Target, an Arm DNA-binding domain-containing protein from Gammaproteobacteria: MQKSFRFTNSSIKALPANTDTKSTELEVSDTEVIGLKCLSGRTGNKRFLLRYTFHGTKKSISIGRFPEIDVGTARQIARRHKEAIALGNDPKAERDNYRAMPTLSEFFHLTYVPFIKRHKKS

Starting antibody Fv, numbered sequentially along each chain: VH: EVQLVESGGGLVQPGGSLRLSCAASGFSLYDYPINWVRQAPGKGLEWVSWIFEAFEITYYADSVKGRFTISRDNAKNSLSLQMNSLRDEDTAVYYCARENLELTYTGMDVWGQGTTVTVSS VL: DIQMTQSPSSVSASVGDRVTITCRASQGIGKFLAWYQQKPGKAPKFLIYAASKLESGVPSRFSGSGSGTDFTLTISSLQPEDFATYYCLQGFSNEPTFGGGTKVEIK

A model of the two together, with the target as the first chain:
């Protein structure tokens, strides 16, 4: 089966469910945005993620589920992450820091420093 | 020029078999989903099956499942629809149609002119 | 199996009229809807994809709208070449289904 091709909404819709018992998901790669992947599960559910390398470590960040996130939107999000990576920021670490944001009370008592350093994600 | 041409239609008795062909020119059938669509006399369009060889997948309408088989012909750049156990309700004009992957959400942009199958005693 | 209910089954109209055709899906299909035009003795012609996007060469008097379950094809000013039968097609499932068709006839 072809596993690297230019993504379109029609090709991602047509991507079959994963029937391989050796893996949990069928993974395909976009040729337009390098690192953008689509993963198809056992039921044919499809999700996008970006695989990247940051300071020598292989990482991934989820983008969203098809068709709520279509190919065009998935590419936009992936390109924003790649821009952050090029500027020296790790989009996975930035997302994790934002989600750990304390309550309003905790925010005033614990820290302005790590959370305030976030770029546009706050 | 991008074209699809169906052939192999004819008159057949109920329970009989018939093999349709869909020949493509100007593009490779491997790279595109190809559909069979039929239309009974005086009736609407009914989807029958599709194949996408690049993904190694085929699908069939419930009305033909187990009786019809879509496959690539070893003669290059053509598809076949093997129709077995034919019934009166299979009488129709049969079209093959290419889905354009550059157009999103089910665009069958190239159609053949159709071949007629008549199932009658 | 996703059923597509298309209405009306036919309409009589004059050149210059606005014609509206509807399609309702039995479950949500997002924007996985296409519209086709068919003239007697001819193969269907692709008009609209993604519910609202016109195929290349389709006149701007054709428009499509909708998402989810309810979809509309509109011809803003009917021309003589537009007398035909129109079909919607859902492509959300792996087993696409057509609507029953709408015949647009000259009055």
């Amino acid at each position: 089966m072809q596993k690297s091709f230019r993504f379109t909404n029609s090709s991602i819709k047509a991507l079959p469910a994963n029937t391989d018992t050796k893996s949990t998901e069928l993974e395909v790669s976009d040729t337009e945005v390098i690192g953008l992947k689509c993963l198809s599960g056992r039921t044919g559910n499809k999700r996008f993620l970006l695989r990247y390398t940051f300071h020598g470590t292989k990482k991934s960040i989820s983008i969203g589920r098809f068709p709520e996130i279509d190919v065009g939107t998935a590419r936009q999000i992936a390109r924003r992450h790649k821009e952050a990576i090029a500027l020296g920021n790790d989009p996975k670490a930035e997302r994790d820091n934002y989600r750990a944001m304390p309550t309003l009370s905790e925010f005033f008592h614990l820290t302005y420093v790590p959370f305030i350093k976030r770029h546009k994600k706050s | 020029e991008v074209q699809l041409v169906e052939s192999g239609g004819g008159l057949v008795q109920p329970g009989g078999s018939l093999r349709l062909s869909c020949a493509a020119s100007g593009f490779s059938l491997y790279d595109y989903p190809i559909n069979w669509v039929r239309q009974a006399p005086g009736k609407g369009l009914e989807w029958v099956s599709w194949i996408f060889e690049a993904f190694e997948i085929t699908y069939y309408a419930d009305s033909v499942k187990g009786r019809f088989t879509i496959s690539r012909d070893n003669a290059k750049n053509s598809l076949s629809l093997q129709m077995n156990s034919l019934r009166d309700e299979d009488t129709a004009v049969y079209y093959c149609a290419r889905e354009n992957l550059e157009l999103t959400y089910t665009g069958m942009d190239v159609w053949g002119q159709g071949t007629t199958v008549t199932v009658s005693s | 199996d996703i059923q597509m209910t298309q209405s009306p089954s036919s309409v009589s109209a004059s050149v210059g009229d606005r014609v509206t055709i509807t399609c309702r899906a039995s479950q949500g299909i997002g924007k996985f809807l296409a519209w086709y035009q068919q003239k007697p003795g001819k193969a269907p012609k692709f008009l609209i994809y993604a519910a609202s996007k016109l195929e290349s060469g389709v006149p701007s008097r054709f428009s499509g709208s909708g998402s989810g379950t309810d979809f509309t094809l509109t011809i803003s000013s009917l021309q003589p070449e537009d007398f035909a039968t129109y079909y919607c097609l859902q492509g959300f499932s792996n087993e696409p289904t057509f609507g029953g068709g709408t015949k647009v006839e000259i009055k």

All structures and binding effects described here came from computational prediction rather than measurement.

## Heavy-chain Phe55 to Tyr

Heavy-chain Phe55, in CDR-H2, lay against target Met1, Phe5, Ser11, Ala14, Leu15 and Pro16. Mutating it to Tyr was predicted to reduce affinity compared with the starting design, which remained the reference (the best design so far). The variant could not be placed reliably on the target. The added hydroxyl may have been hard to bury in this largely nonpolar patch.

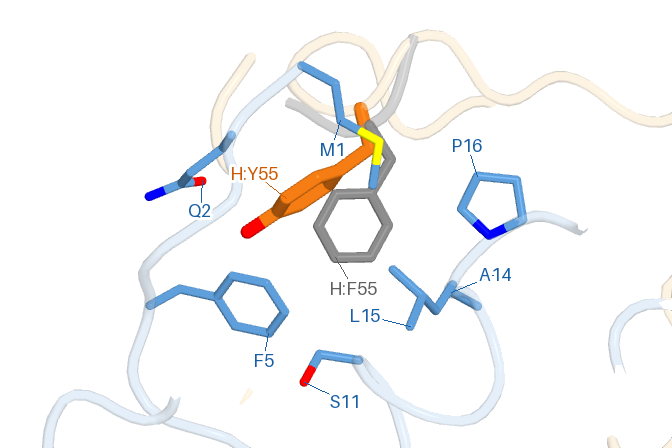
Heavy-chain Phe55 (gray) to Tyr (orange), overlaid on the reference pose, with target residues including Met1, Phe5, Ser11 and Pro16 in blue. The close-ups each come from a single predicted structure, whose polar contacts are dashed; the discussion ignores those that don't recur across predictions.

## Heavy-chain Tyr105 to Gln

In CDR-H3, heavy-chain Tyr105 rested against target Asn9 and hydrogen-bonded to it, while its backbone bonded to target Ser10. In the Tyr105 to Gln variant, the modelled interaction was weakened. No dependable pose emerged. Gln can still form hydrogen bonds, so the loss of the broad, rigid ring was a plausible cause.

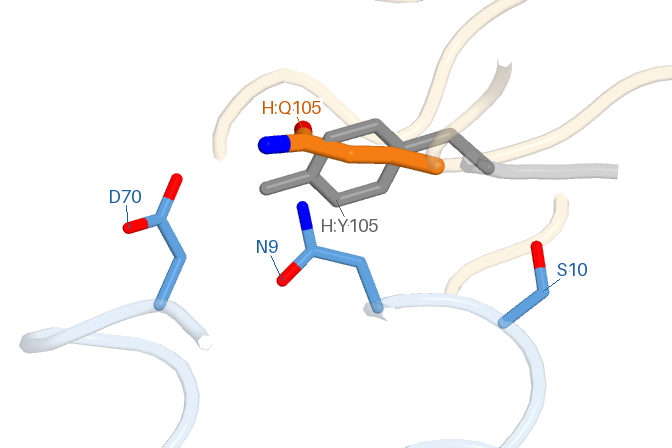
Heavy-chain Tyr105 to Gln, with target Asn9, Ser10 and Asp70.

## Heavy-chain Tyr105 to Ala

Mutating heavy-chain Tyr105 to Ala removed the ring and hydroxyl from the side chain that met target Asn9. The prediction was a setback. The binding pose was again uncertain, but a methyl group probably could not replace the packing that Tyr had supplied.

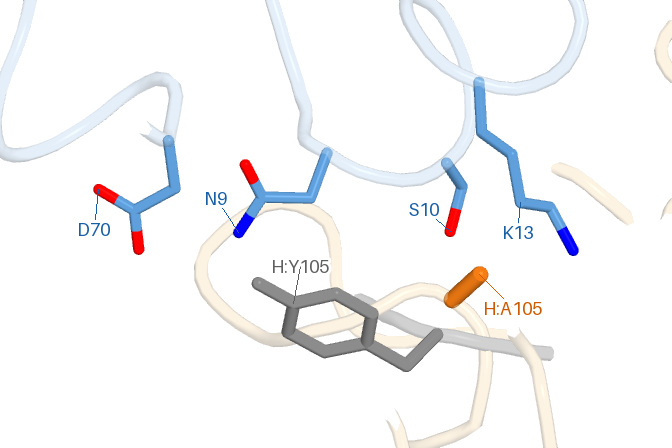
Heavy-chain Tyr105 to Ala, with target Asn9, Ser10, Lys13 and Asp70.

## Heavy-chain Phe55 to Ile

Heavy-chain Phe55 to Ile put a smaller, branched hydrocarbon in place of the ring that touched target Met1, Phe5, Ser11 and Ala14 through Pro16. The predicted effect on target engagement was a large improvement, and this variant became the reference.

The pose shifted. Ile55 kept contact with target Phe5 and Ser11 and took over from heavy-chain Ala54 a backbone-to-backbone hydrogen bond with target Gln2. Heavy-chain Glu56 lost its bond to the target Met1 backbone and settled against Gln2, while heavy-chain Ile57 moved from target Pro16 to Met1 and Leu15. A compact nonpolar side chain apparently let the whole loop sit better.

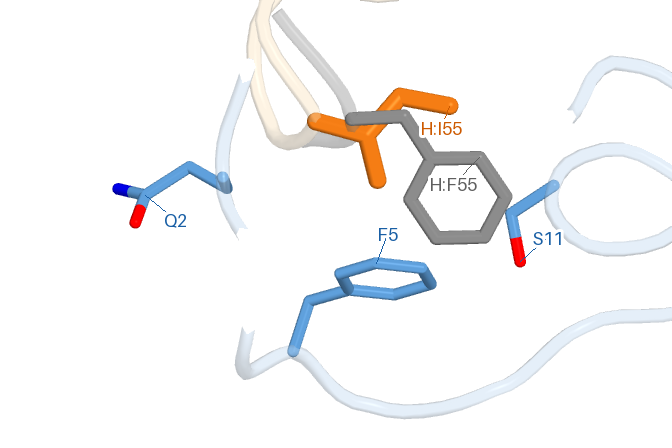
Heavy-chain Phe55 to Ile, with the earlier binder overlaid on the new pose beside target Gln2, Phe5 and Ser11.

## Light-chain Asn94 to Phe

Light-chain Asn94, in CDR-L3, only grazed target Lys13, Ala14 and Leu15. Asn94 to Phe was predicted to reduce affinity sharply compared with the reference. Without a reliable pose the cause stayed uncertain, though there may have been too little room for a ring at the end of the target helix.

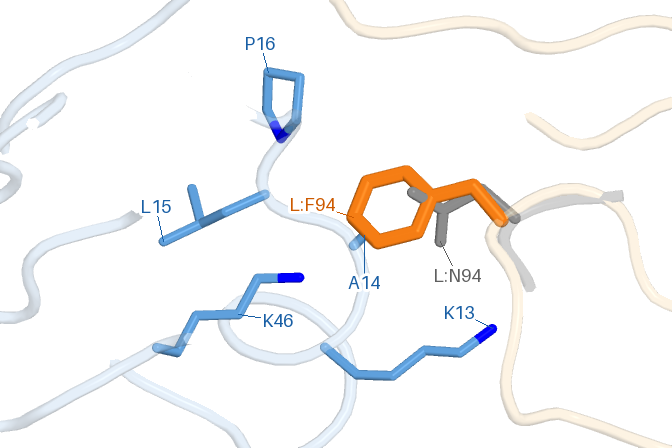
Light-chain Asn94 to Phe, overlaid on the reference pose, with target Lys13 through Pro16 and Lys46.

## Light-chain Ser93 to Trp

The neighbouring light-chain Ser93 hydrogen-bonded through its backbone to target Lys13. In the Ser93 to Trp variant, the computed interaction was greatly weakened, and the complex had no well-defined arrangement. Although Trp retains the same backbone groups, its bulk may have disturbed the loop that positioned them.

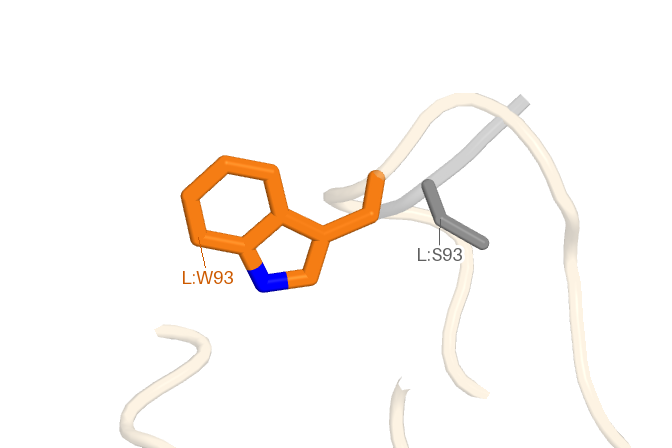
Light-chain Ser93 to Trp, with no target residue near enough to be shown.

## Heavy-chain Leu101 to Ser

Heavy-chain Leu101, in CDR-H3, touched target Thr8 and shared a backbone-to-backbone hydrogen bond with Asn9. Leu101 to Ser was predicted to be a major improvement and was carried forward in the reference.

Ser101 kept both contacts. Elsewhere, light-chain Phe32 gained packing against target Lys13, and heavy-chain Asn100 lost a backbone hydrogen bond to target Ser10. These changes did not readily explain so large a gain, although a small, neutral, polar residue may have suited this polar stretch better than Leu.

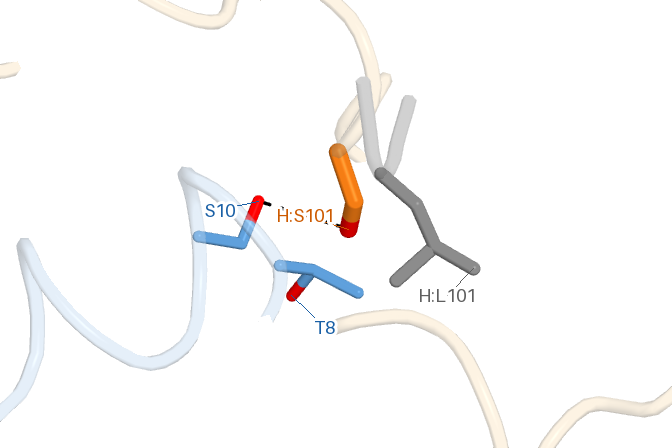
Heavy-chain Leu101 to Ser, with target Thr8 and Ser10.

## Heavy-chain Tyr105 to Leu

In the current reference, heavy-chain Tyr105 lay against target Pro67. The modelled effect of Tyr105 to Leu was a steep drop in target engagement. Leu found no lasting contact, and heavy-chain Thr104 lost its hydrogen bond to target Asp70. Aromatic rings often stack well on proline, and together with the Gln and Ala variants this suggested that the ring mattered here.

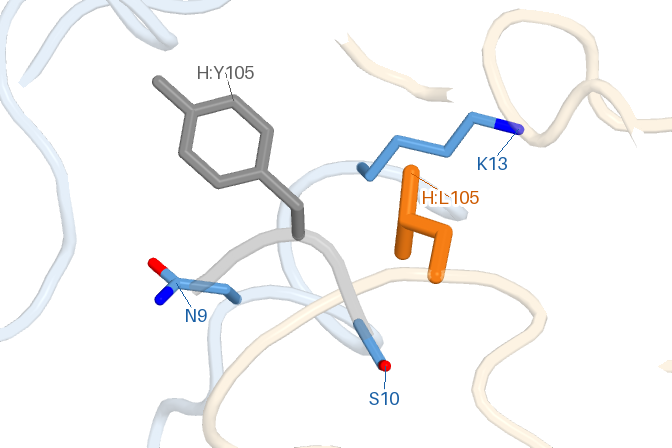
Heavy-chain Tyr105 to Leu, with the earlier binder overlaid on the new pose beside target Asn9, Ser10 and Lys13.

## Heavy-chain Phe52 to Ile

Heavy-chain Phe52, in CDR-H2, covered target Ser10 and Ser11. Compared with the reference, Phe52 to Ile was predicted to reduce affinity substantially. Ile still touched both serines, but heavy-chain Tyr105 lost contact with target Pro67. The local contacts did not account for the decline; the flat ring may have helped to orient the antibody on the helix.

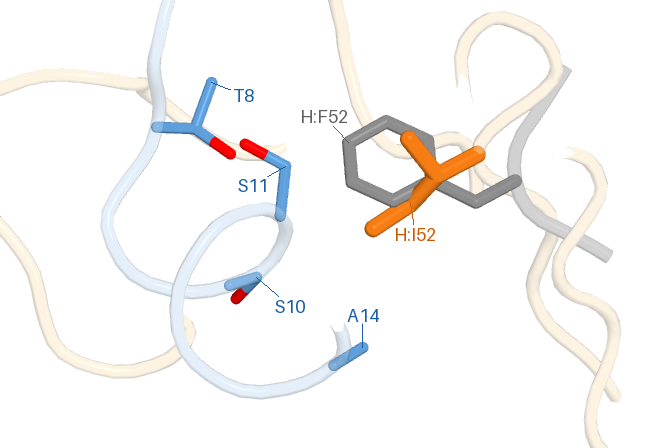
Heavy-chain Phe52 to Ile, with target Thr8, Ser10, Ser11 and Ala14.

## Heavy-chain Thr104 to Ile

Heavy-chain Thr104, in CDR-H3, sat against target Asp70 and hydrogen-bonded to it. In the Thr104 to Ile variant, the predicted interaction was much weaker. Ile instead touched target Asn9, Phe66 and Pro67, while light-chain Phe32 lost its contact with that proline. Ile is branched like Thr but has no hydroxyl, and its new packing apparently could not make up for the lost interactions.

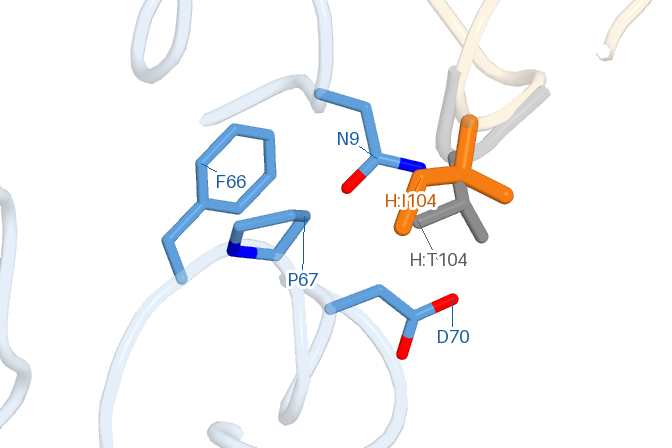
Heavy-chain Thr104 to Ile, with target Asn9, Phe66, Pro67 and Asp70.

## Heavy-chain Thr104 to Tyr

Heavy-chain Thr104 to Tyr replaced the partner of target Asp70 with a much longer hydroxyl-bearing residue. Modelling indicated a severe setback. Tyr merely brushed target Asn9, heavy-chain Tyr105 came away from target Pro67, and light-chain Asn94 lost its packing against target Ala14. The hydroxyl probably had to sit close to the backbone to meet target Asp70.

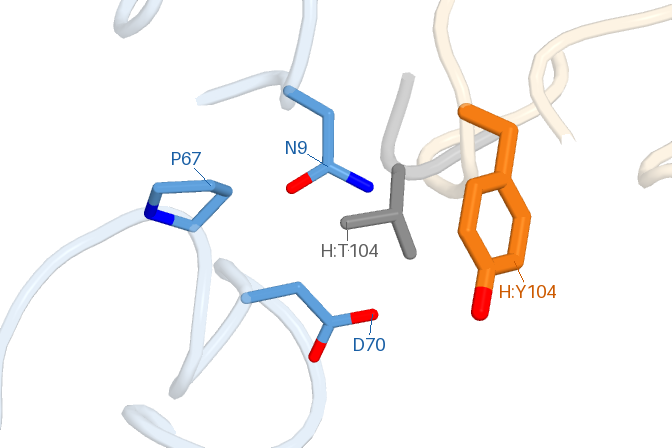
Heavy-chain Thr104 to Tyr, with target Asn9, Pro67 and Asp70.

## Heavy-chain Ile55 to Arg

Heavy-chain Ile55 contacted target Phe5 and Ser11 and paired its backbone with that of Gln2. With Ile55 to Arg, computed target engagement fell far below the reference. No trustworthy pose was obtained. A long, charged side chain was presumably a poor match for a site where compact, nonpolar Ile had outperformed Phe.

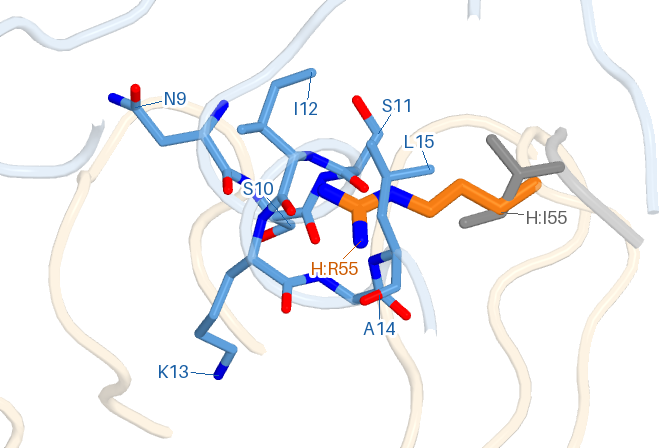
Heavy-chain Ile55 to Arg, overlaid on the reference pose, with target Asn9 through Leu15.

## Heavy-chain Ser101 to Asp

Heavy-chain Ser101 touched target Thr8 and held the backbone hydrogen bond with Asn9. Ser101 to Asp was predicted to lower affinity markedly. Asp stayed against target Thr8, but the backbone bond disappeared. Polarity alone thus seemed insufficient, perhaps because a carboxylate is costly to shield from water without a positive partner.

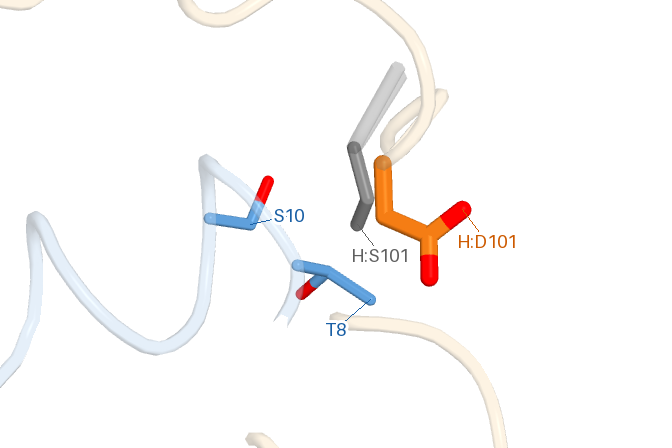
Heavy-chain Ser101 to Asp, with target Thr8 and Ser10.

## Light-chain Gly91 to Leu

Light-chain Gly91, in CDR-L3, made a backbone hydrogen bond to target Lys13. In the Gly91 to Leu variant, the modelled interaction was strengthened, making it the new reference. Leu retained that bond and added no target contact of its own, while heavy-chain Thr106 came to rest against target Ser10. The benefit may have been indirect, with Leu stiffening its loop or supporting CDR-H3.

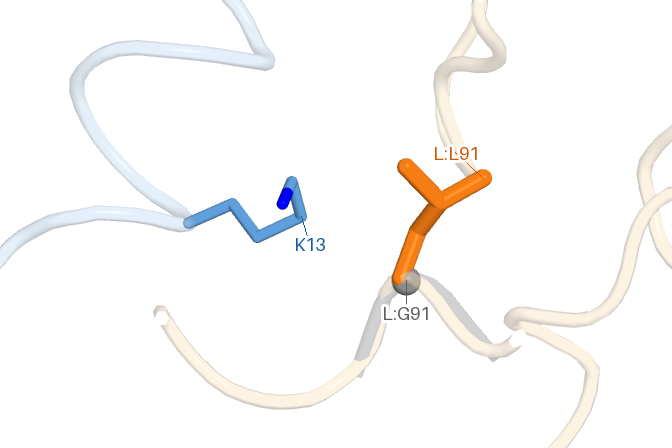
Light-chain Gly91 to Leu, with target Lys13.

## Heavy-chain Tyr59 to Ser

Heavy-chain Tyr59, in CDR-H2, made only glancing contact with target Pro16. Tyr59 to Ser was predicted to be roughly a wash and was not kept. Ser had no persistent target contact, although heavy-chain Thr106 gained a hydrogen bond to target Lys13. This peripheral ring probably contributed little.

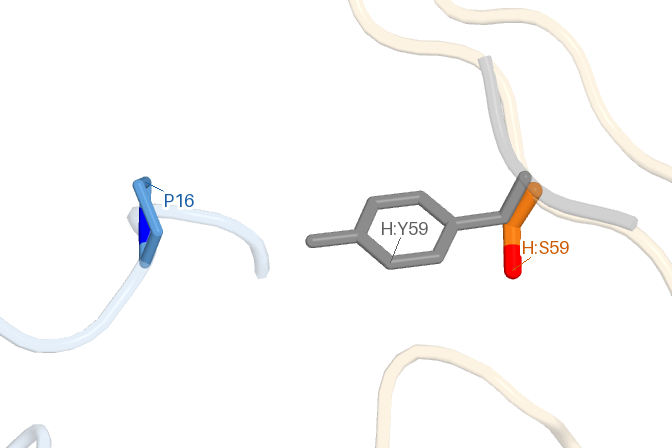
Heavy-chain Tyr59 to Ser, with target Pro16.

## Final design and target preferences

The best design combined heavy-chain Phe55 to Ile, heavy-chain Leu101 to Ser and light-chain Gly91 to Leu. It was predicted to bind far better than the starting design, and its interface was modelled with confidence.

Final sequence: VH: EVQLVESGGGLVQPGGSLRLSCAASGFSLYDYPINWVRQAPGKGLEWVSWIFEAIEITYYADSVKGRFTISRDNAKNSLSLQMNSLRDEDTAVYYCARENSELTYTGMDVWGQGTTVTVSS VL: DIQMTQSPSSVSASVGDRVTITCRASQGIGKFLAWYQQKPGKAPKFLIYAASKLESGVPSRFSGSGSGTDFTLTISSLQPEDFATYYCLQLFSNEPTFGGGTKVEIK

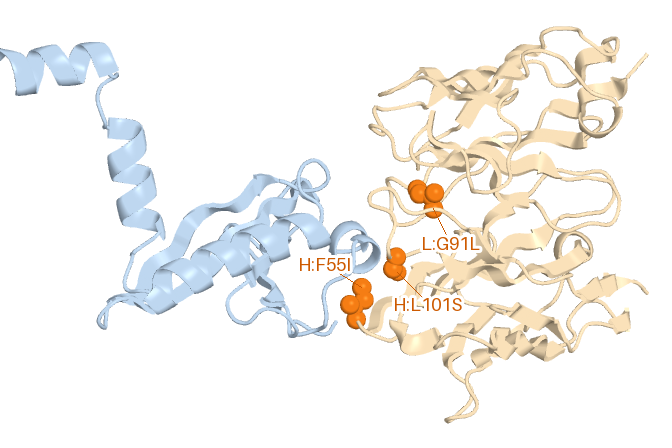
The final complex, with the target in pale blue, the antibody in pale orange and the mutated side chains as orange spheres.

The predictions favored a binder centred on the target helix from Asn9 to Ala14. Heavy-chain Glu99 hydrogen-bonded to target Ser10 and formed a salt bridge with Lys13. Heavy-chain Ser101 also bonded to target Ser10 in the final model, and its backbone and that of heavy-chain Glu102 held target Asn9. Heavy-chain Pro33, Phe52 and Thr106 supplied packing around the helix, light-chain Leu91 and Asn94 added hydrogen bonds, and light-chain Phe32 spanned target Lys13, Phe66 and Pro67.

Among the heavy-chain residues tried, the models preferred compact, nonpolar Ile at 55 against target Phe5, small, uncharged Ser at 101, the short hydroxyl-bearing Thr at 104 for target Asp70, and aromatic rings at 52 and 105. In the light chain they preferred Leu to Gly at 91. They disfavored Tyr or Arg at heavy-chain 55, a negative charge at heavy-chain 101, larger residues at heavy-chain 104, and bulky aromatics at light-chain 93 and 94.